Reshaping an antibody against a cupin domain

The starting design was an antibody Fv that sat across several strands and a short helix of an Actinomycetes (S)-ureidoglycine aminohydrolase cupin domain-containing protein. All structures and binding outcomes here were computed, not measured.

Target: MTDHLLAPNAVLQGADVALADNPLAPEDVVAGSPRSGIVSLAAVGDTEVGVWELGVGVVQDTEVDEAFVVLSGEATVDFADGTPSLELRAGSIGRLAAGARTTWTVRETLRKVYVA

Starting design: VH: QVQLQESGPGLVKPSETLSLTCTVSGGSDSNIIPIWGWIRQPPGKGLEWIGSIINSDLTLYNPSLKSRVTISVDTSKNQFSLKMNSMTAADTAVYYCARVEVSKDWSRPDRGKNRKFYWGQGTLVTVSS VL: QSALTQPPSVSGAPGQRVAISCTGSSADTDGWGWVHWYQQLPRTAPKLLIYGADTRPSGVPDRFSGSQSGTSASLVITGLQPEDEADYFCQSVDKDLDMQVFGTGTKVTVL

The two are predicted to dock like this:
């Protein structure tokens, strides 16, 4: 797969993947000065596998349908609709519904592998 | 409708520790992320941010003050506190607590316009040698 | 340290337009967050006028407006009123130091 960072029958170390800058809209940043990065690694069937990172701070977002595994970091995800918050740490496996309105409080830069 | 009140000593001796408390009262929306802050203003001068606590668990400090400042929140008492060690005459200032309430449901107002800002009246702290 | 520079004073007659600039101390255009503006009347706490560069909270007259481009921001007061005589401060986040910084302050005098 010359068009993807993760070729078939290959492996990357998620902690070491270089990320492209993922600019945050200023109105979405609630607190701090978090920076975000993202990279697409591969298409697997109809899904994208990638790595995403968000720095310390508070950010609001509208989610897509995704599953994810947290590689490192610490954060709380609050939901506008009263859904119980998620507490994320290394090894957390989570799911976000398309259209969910979230507030991410990142206490330690959070890096995750996502499938969307 | 939210009201903030600072309390603490008005006079502190050099090298001692300042301890201030801010109490919140009045009704607020229930679906919010609270952001607390301490800001100070020396007489006749500008404003200086000391530190903030966001969502009761993320703490950020002004790097120039970090080594001698501790801020904390006690949600059961609706209290936000400041301790600042090793006070000097340069620390004489009006100390303000501030609060920002960020709505978790930002689809109702325009995105980025889902915030309410509150300041206390301030309390003068004089460091006298 | 990081600085947000404002003119020390501006003045205008009632009904006139005044503008207050707020400029980051470095050339790093990506180094600053959105600018907020506060009004401070004598012996009172600051009052928010504008947040997120251009958003007016409820209760702030529409004669106050804000804008931001790069490392510079501006507060404009049209239809200047005697009660607008106050100190005005901008505030932003220094993204490299992860700290909030207040501007040097501008005294507005109504002639």
């Amino acid at each position: 797969m010359t068009d993807h960072l993760l070729a078939p029958n290959a492996v990357l170390q998620g902690a070491d993947v270089a990320l492209a800058d993922n600019p945050l809209a200023p109105e979405d940043v609630v607190a701090g000065s978090p920076r975000s990065g993202i990279v697409s690694l591969a298409a697997v069937g109809d899904t994208e596998v990638g790595v995403w990172e968000l720095g310390v701070g508070v950010v609001q977002d509208t989610e897509v349908d995704e599953a994810f595994v947290v590689l490192s970091g610490e954060a709380t995800v609050d939901f506008a609709d009263g859904t119980p918050s998620l507490e994320l740490r290394a090894g957390s496996i989570g799911r976000l519904a398309a259209g969910a309105r979230t507030t991410w409080t990142v206490r330690e830069t959070l890096r995750k592998v996502y499938v969307a | 409708q939210v009201q903030l009140q600072e309390s603490g000593p008005g006079l502190v001796k050099p090298s001692e520790t300042l301890s201030l408390t801010c109490t919140v009262s009045g009704g607020s929306d229930s679906n919010i992320i609270p952001i607390w802050g301490w800001i100070r203003q020396p007489p006749g001068k500008g404003l200086e941010w000391i530190g903030s606590i966001i969502n009761s668990d993320l703490t950020l400090y002004n790097p120039s003050l970090k080594s001698r400042v501790t801020i904390s929140v006690d949600t059961s008492k609706n209290q936000f506190s400041l301790k600042m060690n090793s006070m000097t005459a340069a620390d004489t200032a009006v100390y303000y607590c501030a609060r920002v309430e960020v709505s978790k449901d930002w689809s109702r107002p325009d995105r980025g316009k889902n915030r309410k800002f509150y300041w206390g009246q301030g309390t003068l702290v004089t460091v006298s040698s | 340290q990081s600085a947000l520079t404002q003119p020390p004073s501006v003045s205008g007659a009632p009904g006139q337009r005044v503008a207050i600039s707020c400029t980051g101390s470095s050339a790093d255009t990506d180094g600053w967050g959105w600018v907020h503006w506060y009004q401070q009347l004598p012996r009172t706490a600051p009052k928010l006028l504008i947040y997120g560069a251009d958003t007016r909270p409820s209760g702030v007259p529409d004669r106050f407006s804000g804008s931001q481009s790069g490392t510079s921001a501006s507060l404009v007061i049209t239809g200047l009123q005697p009660e607008d005589e106050a100190d005005y401060f901008c505030q932003s986040v220094d993204k490299d130091l992860d700290m909030q910084v207040f501007g040097t302050g501008t005294k507005v005098t109504v002639l």

Numbering is sequential along each chain. Binder residues are marked heavy or light, and all others are the target's.

Heavy I33, I54, L58 and V102 covered a patch including target V30, A31, V58, T103 and T105, while heavy W106 lay along Q60, D61, T62 and R101. Salt bridges joined heavy D57 to R107, heavy K104 to D78, heavy D105 to R101 and heavy R111 to D28. The light chain met P26, S33 and R35. Each variant was built on the best design so far, the template.

1. The swaps were heavy I to R at position 33, heavy S to I at 103 and light D to Y at 96. The old residues had, respectively, rested against target D78 and T103, made a backbone hydrogen bond to Q60 and paired with R35. The predicted outcome for target engagement was a large loss. No reliable pose emerged, leaving the cause unclear.

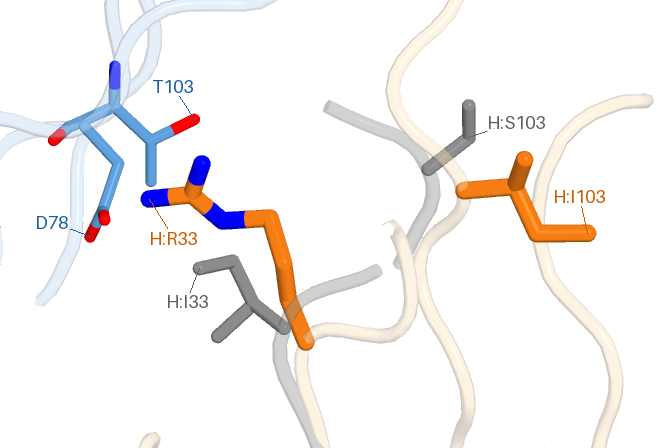
Heavy I to R at 33 and S to I at 103, overlaid on the earlier pose near target D78 and T103, with old side chains gray, new ones orange and target residues blue. The close-ups each come from a single predicted structure, whose polar contacts are dashed; a bond that most other predictions lack is treated as absent in the text.

2. This variant combined heavy S to P at 103 and N to D at 114, both Q60 partners, with light W to L at 34, against P26, and Q to E at 100, without lasting contact. It was predicted to bind more tightly and became the template. Heavy P103 kept the backbone bond, light L34 kept P26, heavy D114 let go and heavy D57 gained T76 and T105. Proline may have stiffened CDR-H3, though no swap was tested alone.

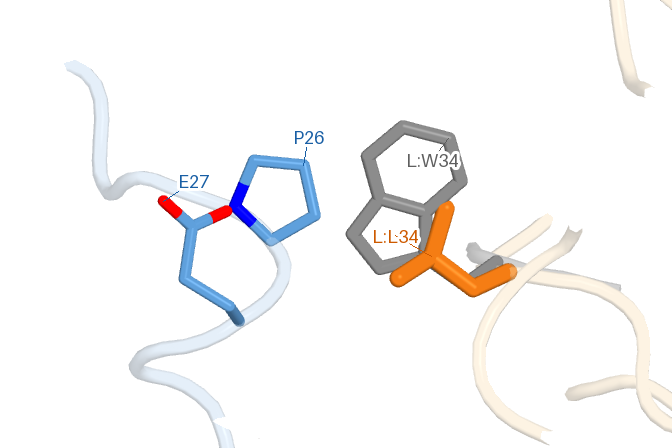
Light W to L at 34, beside target P26 and E27.

3. Heavy I to W at 35, N to V at 55 and P to T at 103 came with light D to L at 98. The old residues had grazed V30, bonded to D78 and T105, bonded to Q60, and bonded to S33, respectively. This binder was expected to bind far less avidly. It could not be placed reliably, so no single swap could be blamed.

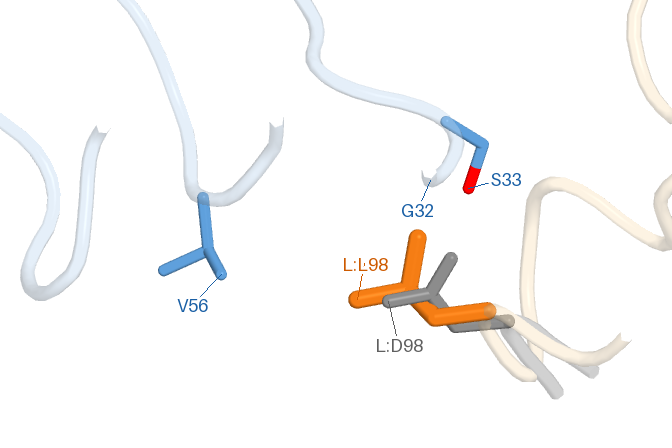
Light D to L at 98, overlaid on the earlier pose near target G32, S33 and V56.

4. Heavy I to R at 54, in CDR-H2 against A31 and V58, accompanied light L to I at 34, against P26. Placed in the template, they shifted predicted binding sharply downward. Light I34 kept P26. Heavy R54 reached D78 and T105, but heavy N55 lost both, suggesting that arginine displaced a neighbor while abandoning a nonpolar patch.

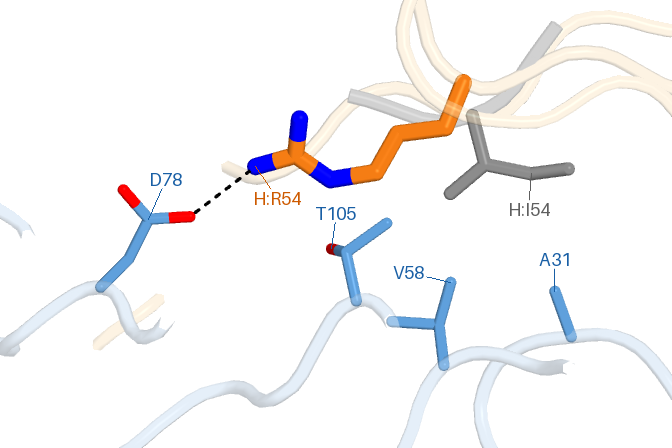
Heavy I to R at 54, with target A31, V58, D78 and T105.

5. The swaps were heavy D to H at 105, which had met A80 and R101, heavy R to V at 111, which had held E27, D28 and Q60, and light L to K at 34, against P26. The computed effect was strongly detrimental. Both salt bridges vanished, while light K34 kept P26. These losses may have added up.

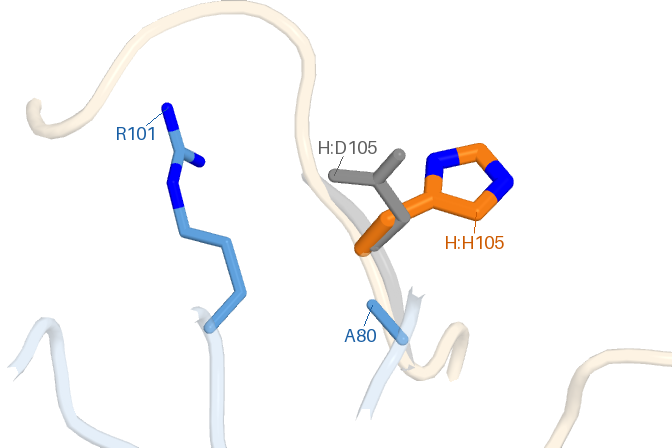
Heavy D to H at 105, near target A80 and R101.

6. Four heavy swaps came together: I to L at 33 (against T103), D to P at 57 (T76, T105, R107), V to F at 102 (V30) and D to Q at 105 (A80, R101). Predicted engagement suffered a large loss. The pose was uncertain, though proline could not have replaced aspartate's charge opposite R107.

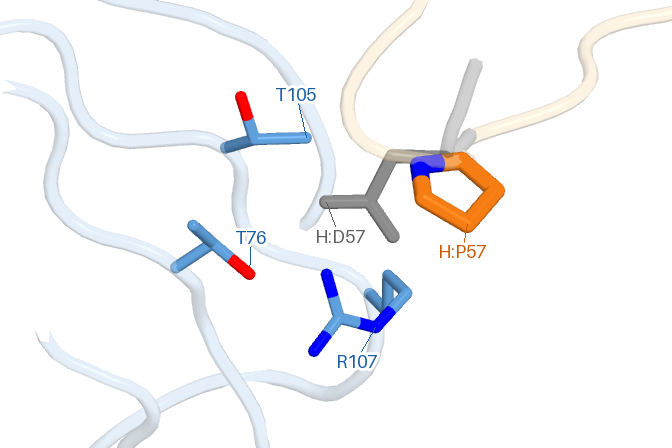
Heavy D to P at 57, with target T76, T105 and R107.

7. The heavy chain took I to T at 33, D to G at 57, R to I at 111 and R to S at 115, at sites touching T103, R107, D28 and the V29 backbone, respectively. This sequence was predicted to bind much more loosely. All four contacts faded or disappeared, probably because the shorter, uncharged side chains offered less reach and no salt bridges.

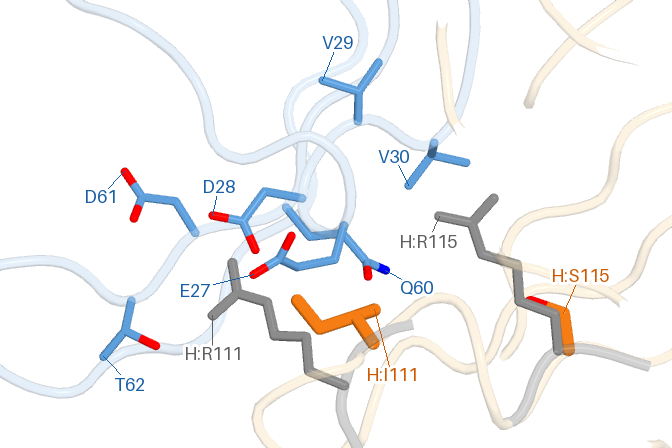
Heavy R to I at 111 and R to S at 115, near target E27 to V30 and Q60 to T62.

8. The heavy swaps were I to R at 54 (against A31, V58), D to H at 57 (R107), V to H at 102 (V30) and R to K at 111 (D28). The variant was expected to bind far less avidly than the template. No dependable pose formed, but polar groups at two nonpolar contacts were a plausible cost.

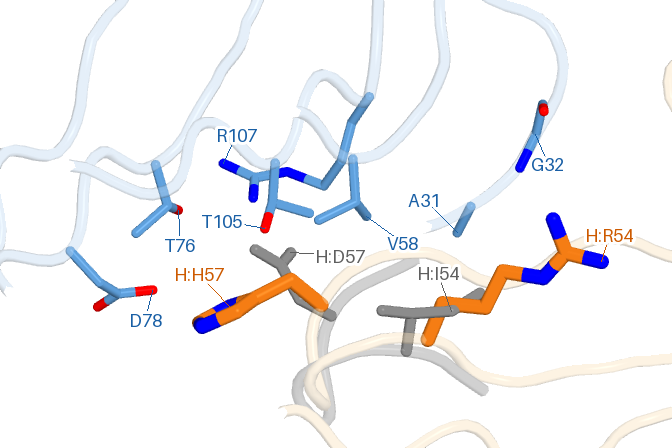
Heavy D to H at 57 and I to R at 54, near target A31, V58, D78, T105 and R107.

9. Heavy L to S at 60 and light V to S at 93 changed residues skimming G32. With them came heavy D to W at 105 (A80, R101) and light L to R at 34 (P26). Together they shifted modelled binding very unfavorably. Neither serine held contact, heavy W105 kept only A80, and light R34 kept P26. Light D98 lost a bond to S33, hinting at a loosened light-chain edge.

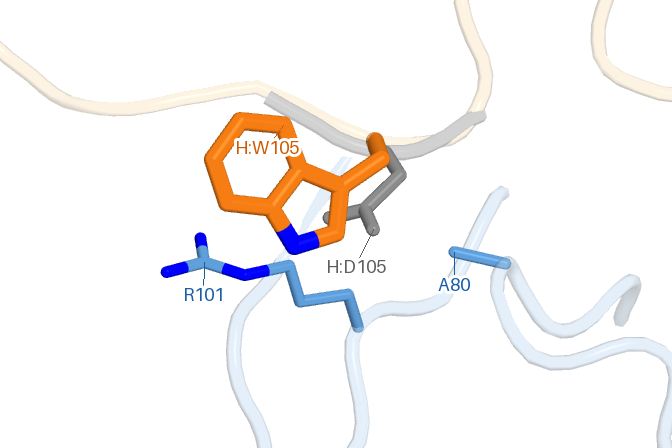
Heavy D to W at 105, near target A80 and R101.

10. The heavy swaps were N to G at 55 (bonded to D78, T105), L to H at 60 (skimming G32) and R to H at 111 (E27, D28, Q60). The predicted effect was roughly neutral, and the template stayed. Heavy G55 and H111 lost contact and heavy H60 brushed V56. Heavy W106 gained hydrogen bonds to T102 and T103, perhaps compensating. Apparently neither heavy N55 nor R111 was indispensable.

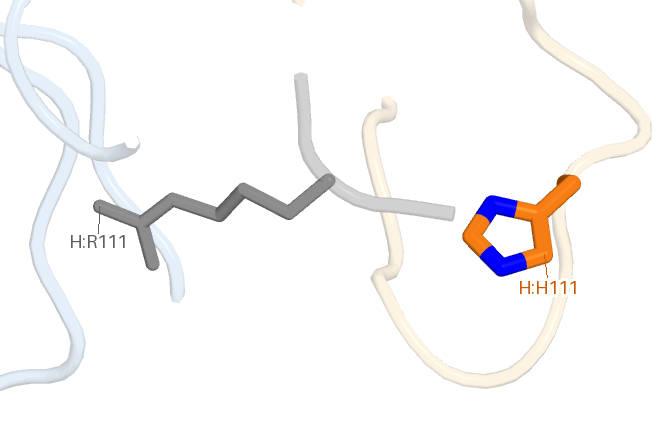
Heavy R to H at 111, with the old binder overlaid on the new pose and no target residue close enough to draw.

11. Heavy I to N at 54 (A31, V58) and V to N at 102 (V30) joined light K to L at 95 (S33). The computed outcome was a large loss. Heavy N102 and light L95 kept their partners, but heavy N54 turned to T105 and heavy N55 lost its bonds. The amides probably suited this nonpolar surface poorly.

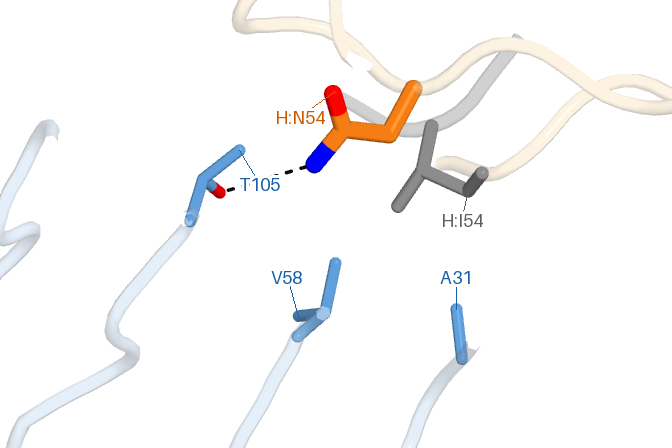
Heavy I to N at 54, with target A31, V58 and T105.

12. This variant had heavy I to F at 33 (T103), heavy N to S at 55 (D78, T105) and light L to K at 34 (P26). It was predicted to bind much more loosely. Heavy F33 spread onto V30 and V58, heavy S55 lost contact and light K34 stayed on P26. The ring may have wedged the CDR loops aside, since heavy N31 and D57 also lost bonds.

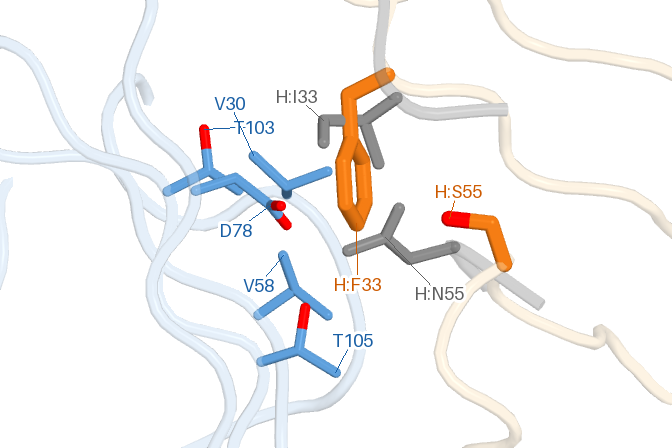
Heavy I to F at 33 and N to S at 55, with target V30, V58, D78, T103 and T105.

13. Both swaps lay in heavy CDR-H1: I to S at 33, against T103, and I to F at 35, grazing V30. This binder was expected to bind far less avidly. Heavy S33 lost the target, and heavy F35 pressed on V30 and A31 while heavy I54 left V58. A gap beside a bulge probably spoiled the fit.

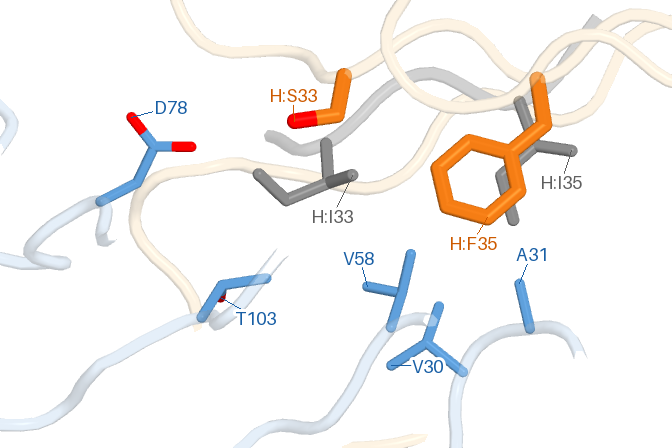
Heavy I to S at 33 and I to F at 35, with target V30, A31, V58, D78 and T103.

14. The heavy swaps were conservative: I to L at 54 (A31, V58), V to L at 102 (V30) and R to K at 115 (V29 backbone). They shifted predicted binding unfavorably. Both leucines kept their partners, but heavy K115 lost the backbone bond. That bond, or the shape of beta-branched side chains, may have mattered.

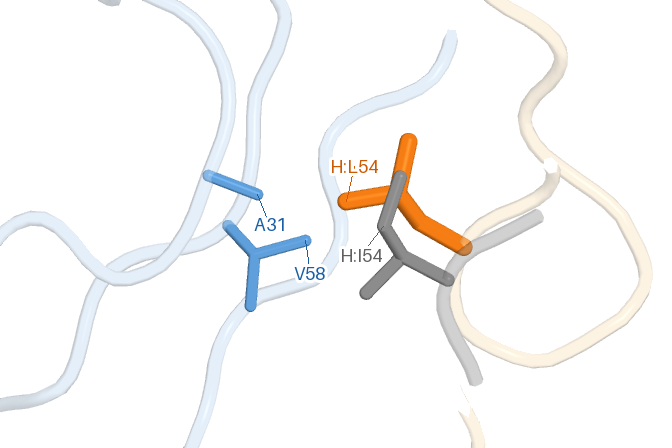
Heavy I to L at 54, against target A31 and V58.

15. Heavy D to N at 105, which had met A80 and R101, came with light T to P at 29 and D to N at 96, neither in lasting contact. The computed effect was favorable, and this became the template. Heavy N105 kept A80 without the salt bridge, light N96 brushed R35 and light P29 stayed clear. Heavy L58 gained T105 and R107, though the contacts did not clearly explain the improvement.

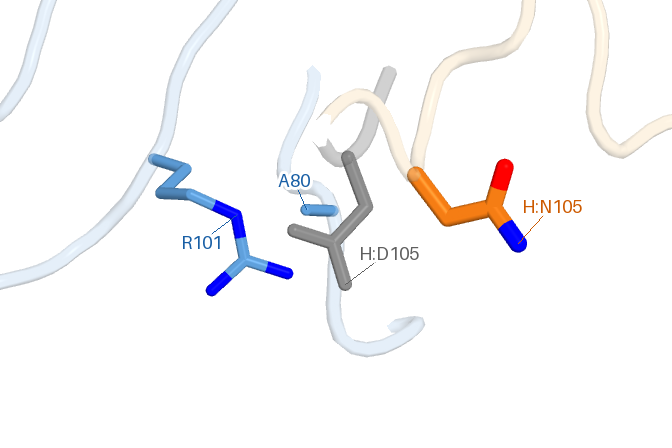
Heavy D to N at 105, near target A80 and R101.

16. The heavy swaps were I to V at 54, against A31 and V58, and V to M at 100, without lasting contact. Predicted engagement improved, and both were carried forward. Heavy V54 met V58 and T105, and heavy M100 grazed V30. Heavy L60 gained A31 and heavy W106 bonded to T103, although heavy N55 let go. The smaller branched side chain may have allowed closer seating.

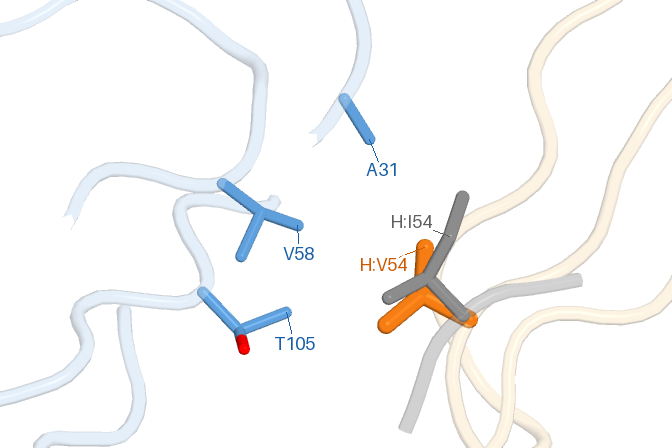
Heavy I to V at 54, with target A31, V58 and T105.

17. Heavy K to F at 104, paired with D78, accompanied heavy N to W at 105, against A80. The sequence was predicted to bind much more loosely. Heavy F104 lay on D78, A80 and T103 without a salt bridge, heavy W105 only brushed Q60 and R101, and heavy W106 lost its bond to T102. Aromatic bulk probably disturbed the loop and left D78 without its countercharge.

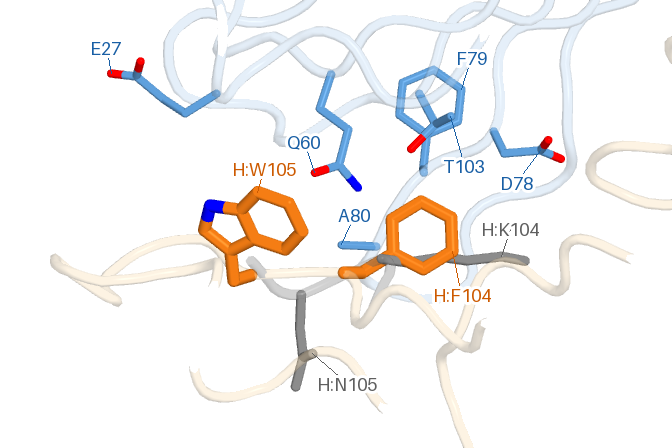
Heavy K to F at 104 and N to W at 105, with the old binder overlaid on the new pose near target Q60, D78, A80 and T103.

The best design was variant 16, which included the swaps from variants 2 and 15. It had a confidently modelled interface and was predicted to bind far better than the start.

Final design: VH: QVQLQESGPGLVKPSETLSLTCTVSGGSDSNIIPIWGWIRQPPGKGLEWIGSIVNSDLTLYNPSLKSRVTISVDTSKNQFSLKMNSMTAADTAVYYCARMEVPKNWSRPDRGKDRKFYWGQGTLVTVSS VL: QSALTQPPSVSGAPGQRVAISCTGSSADPDGWGLVHWYQQLPRTAPKLLIYGADTRPSGVPDRFSGSQSGTSASLVITGLQPEDEADYFCQSVDKNLDMEVFGTGTKVTVL

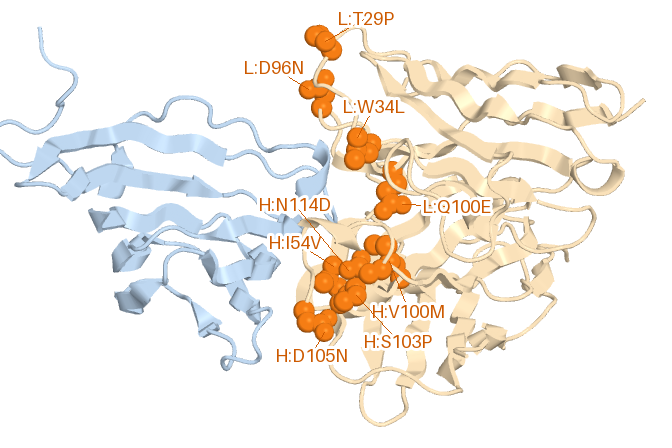
The final complex, with the target pale blue, the binder pale orange and changed side chains as orange spheres.

The predictions favor compact, branched, nonpolar residues over target V30, V58 and T103, namely heavy I33, V54 and V102, flanked by heavy L58 and L60. Heavy W106, never swapped, spans Q60 to T103. Around this core they favor complementary charges, with heavy D57 facing R107, heavy K104 facing D78, and heavy R108 and R111 facing D28, although heavy R111 appears replaceable. Heavy R115 bonds to Q60. They also favor aspartate-sized side chains at heavy 105, leucine at light 34 against P26, and hydrogen bonding from light N96 and D98 to R35 and S33.

They disfavor polar or charged residues at heavy 54 and 102, aromatic bulk at heavy 33, 35, 104 and 105, and a positive charge at light 34. Because every variant combined swaps, these preferences are inferences from groups of changes.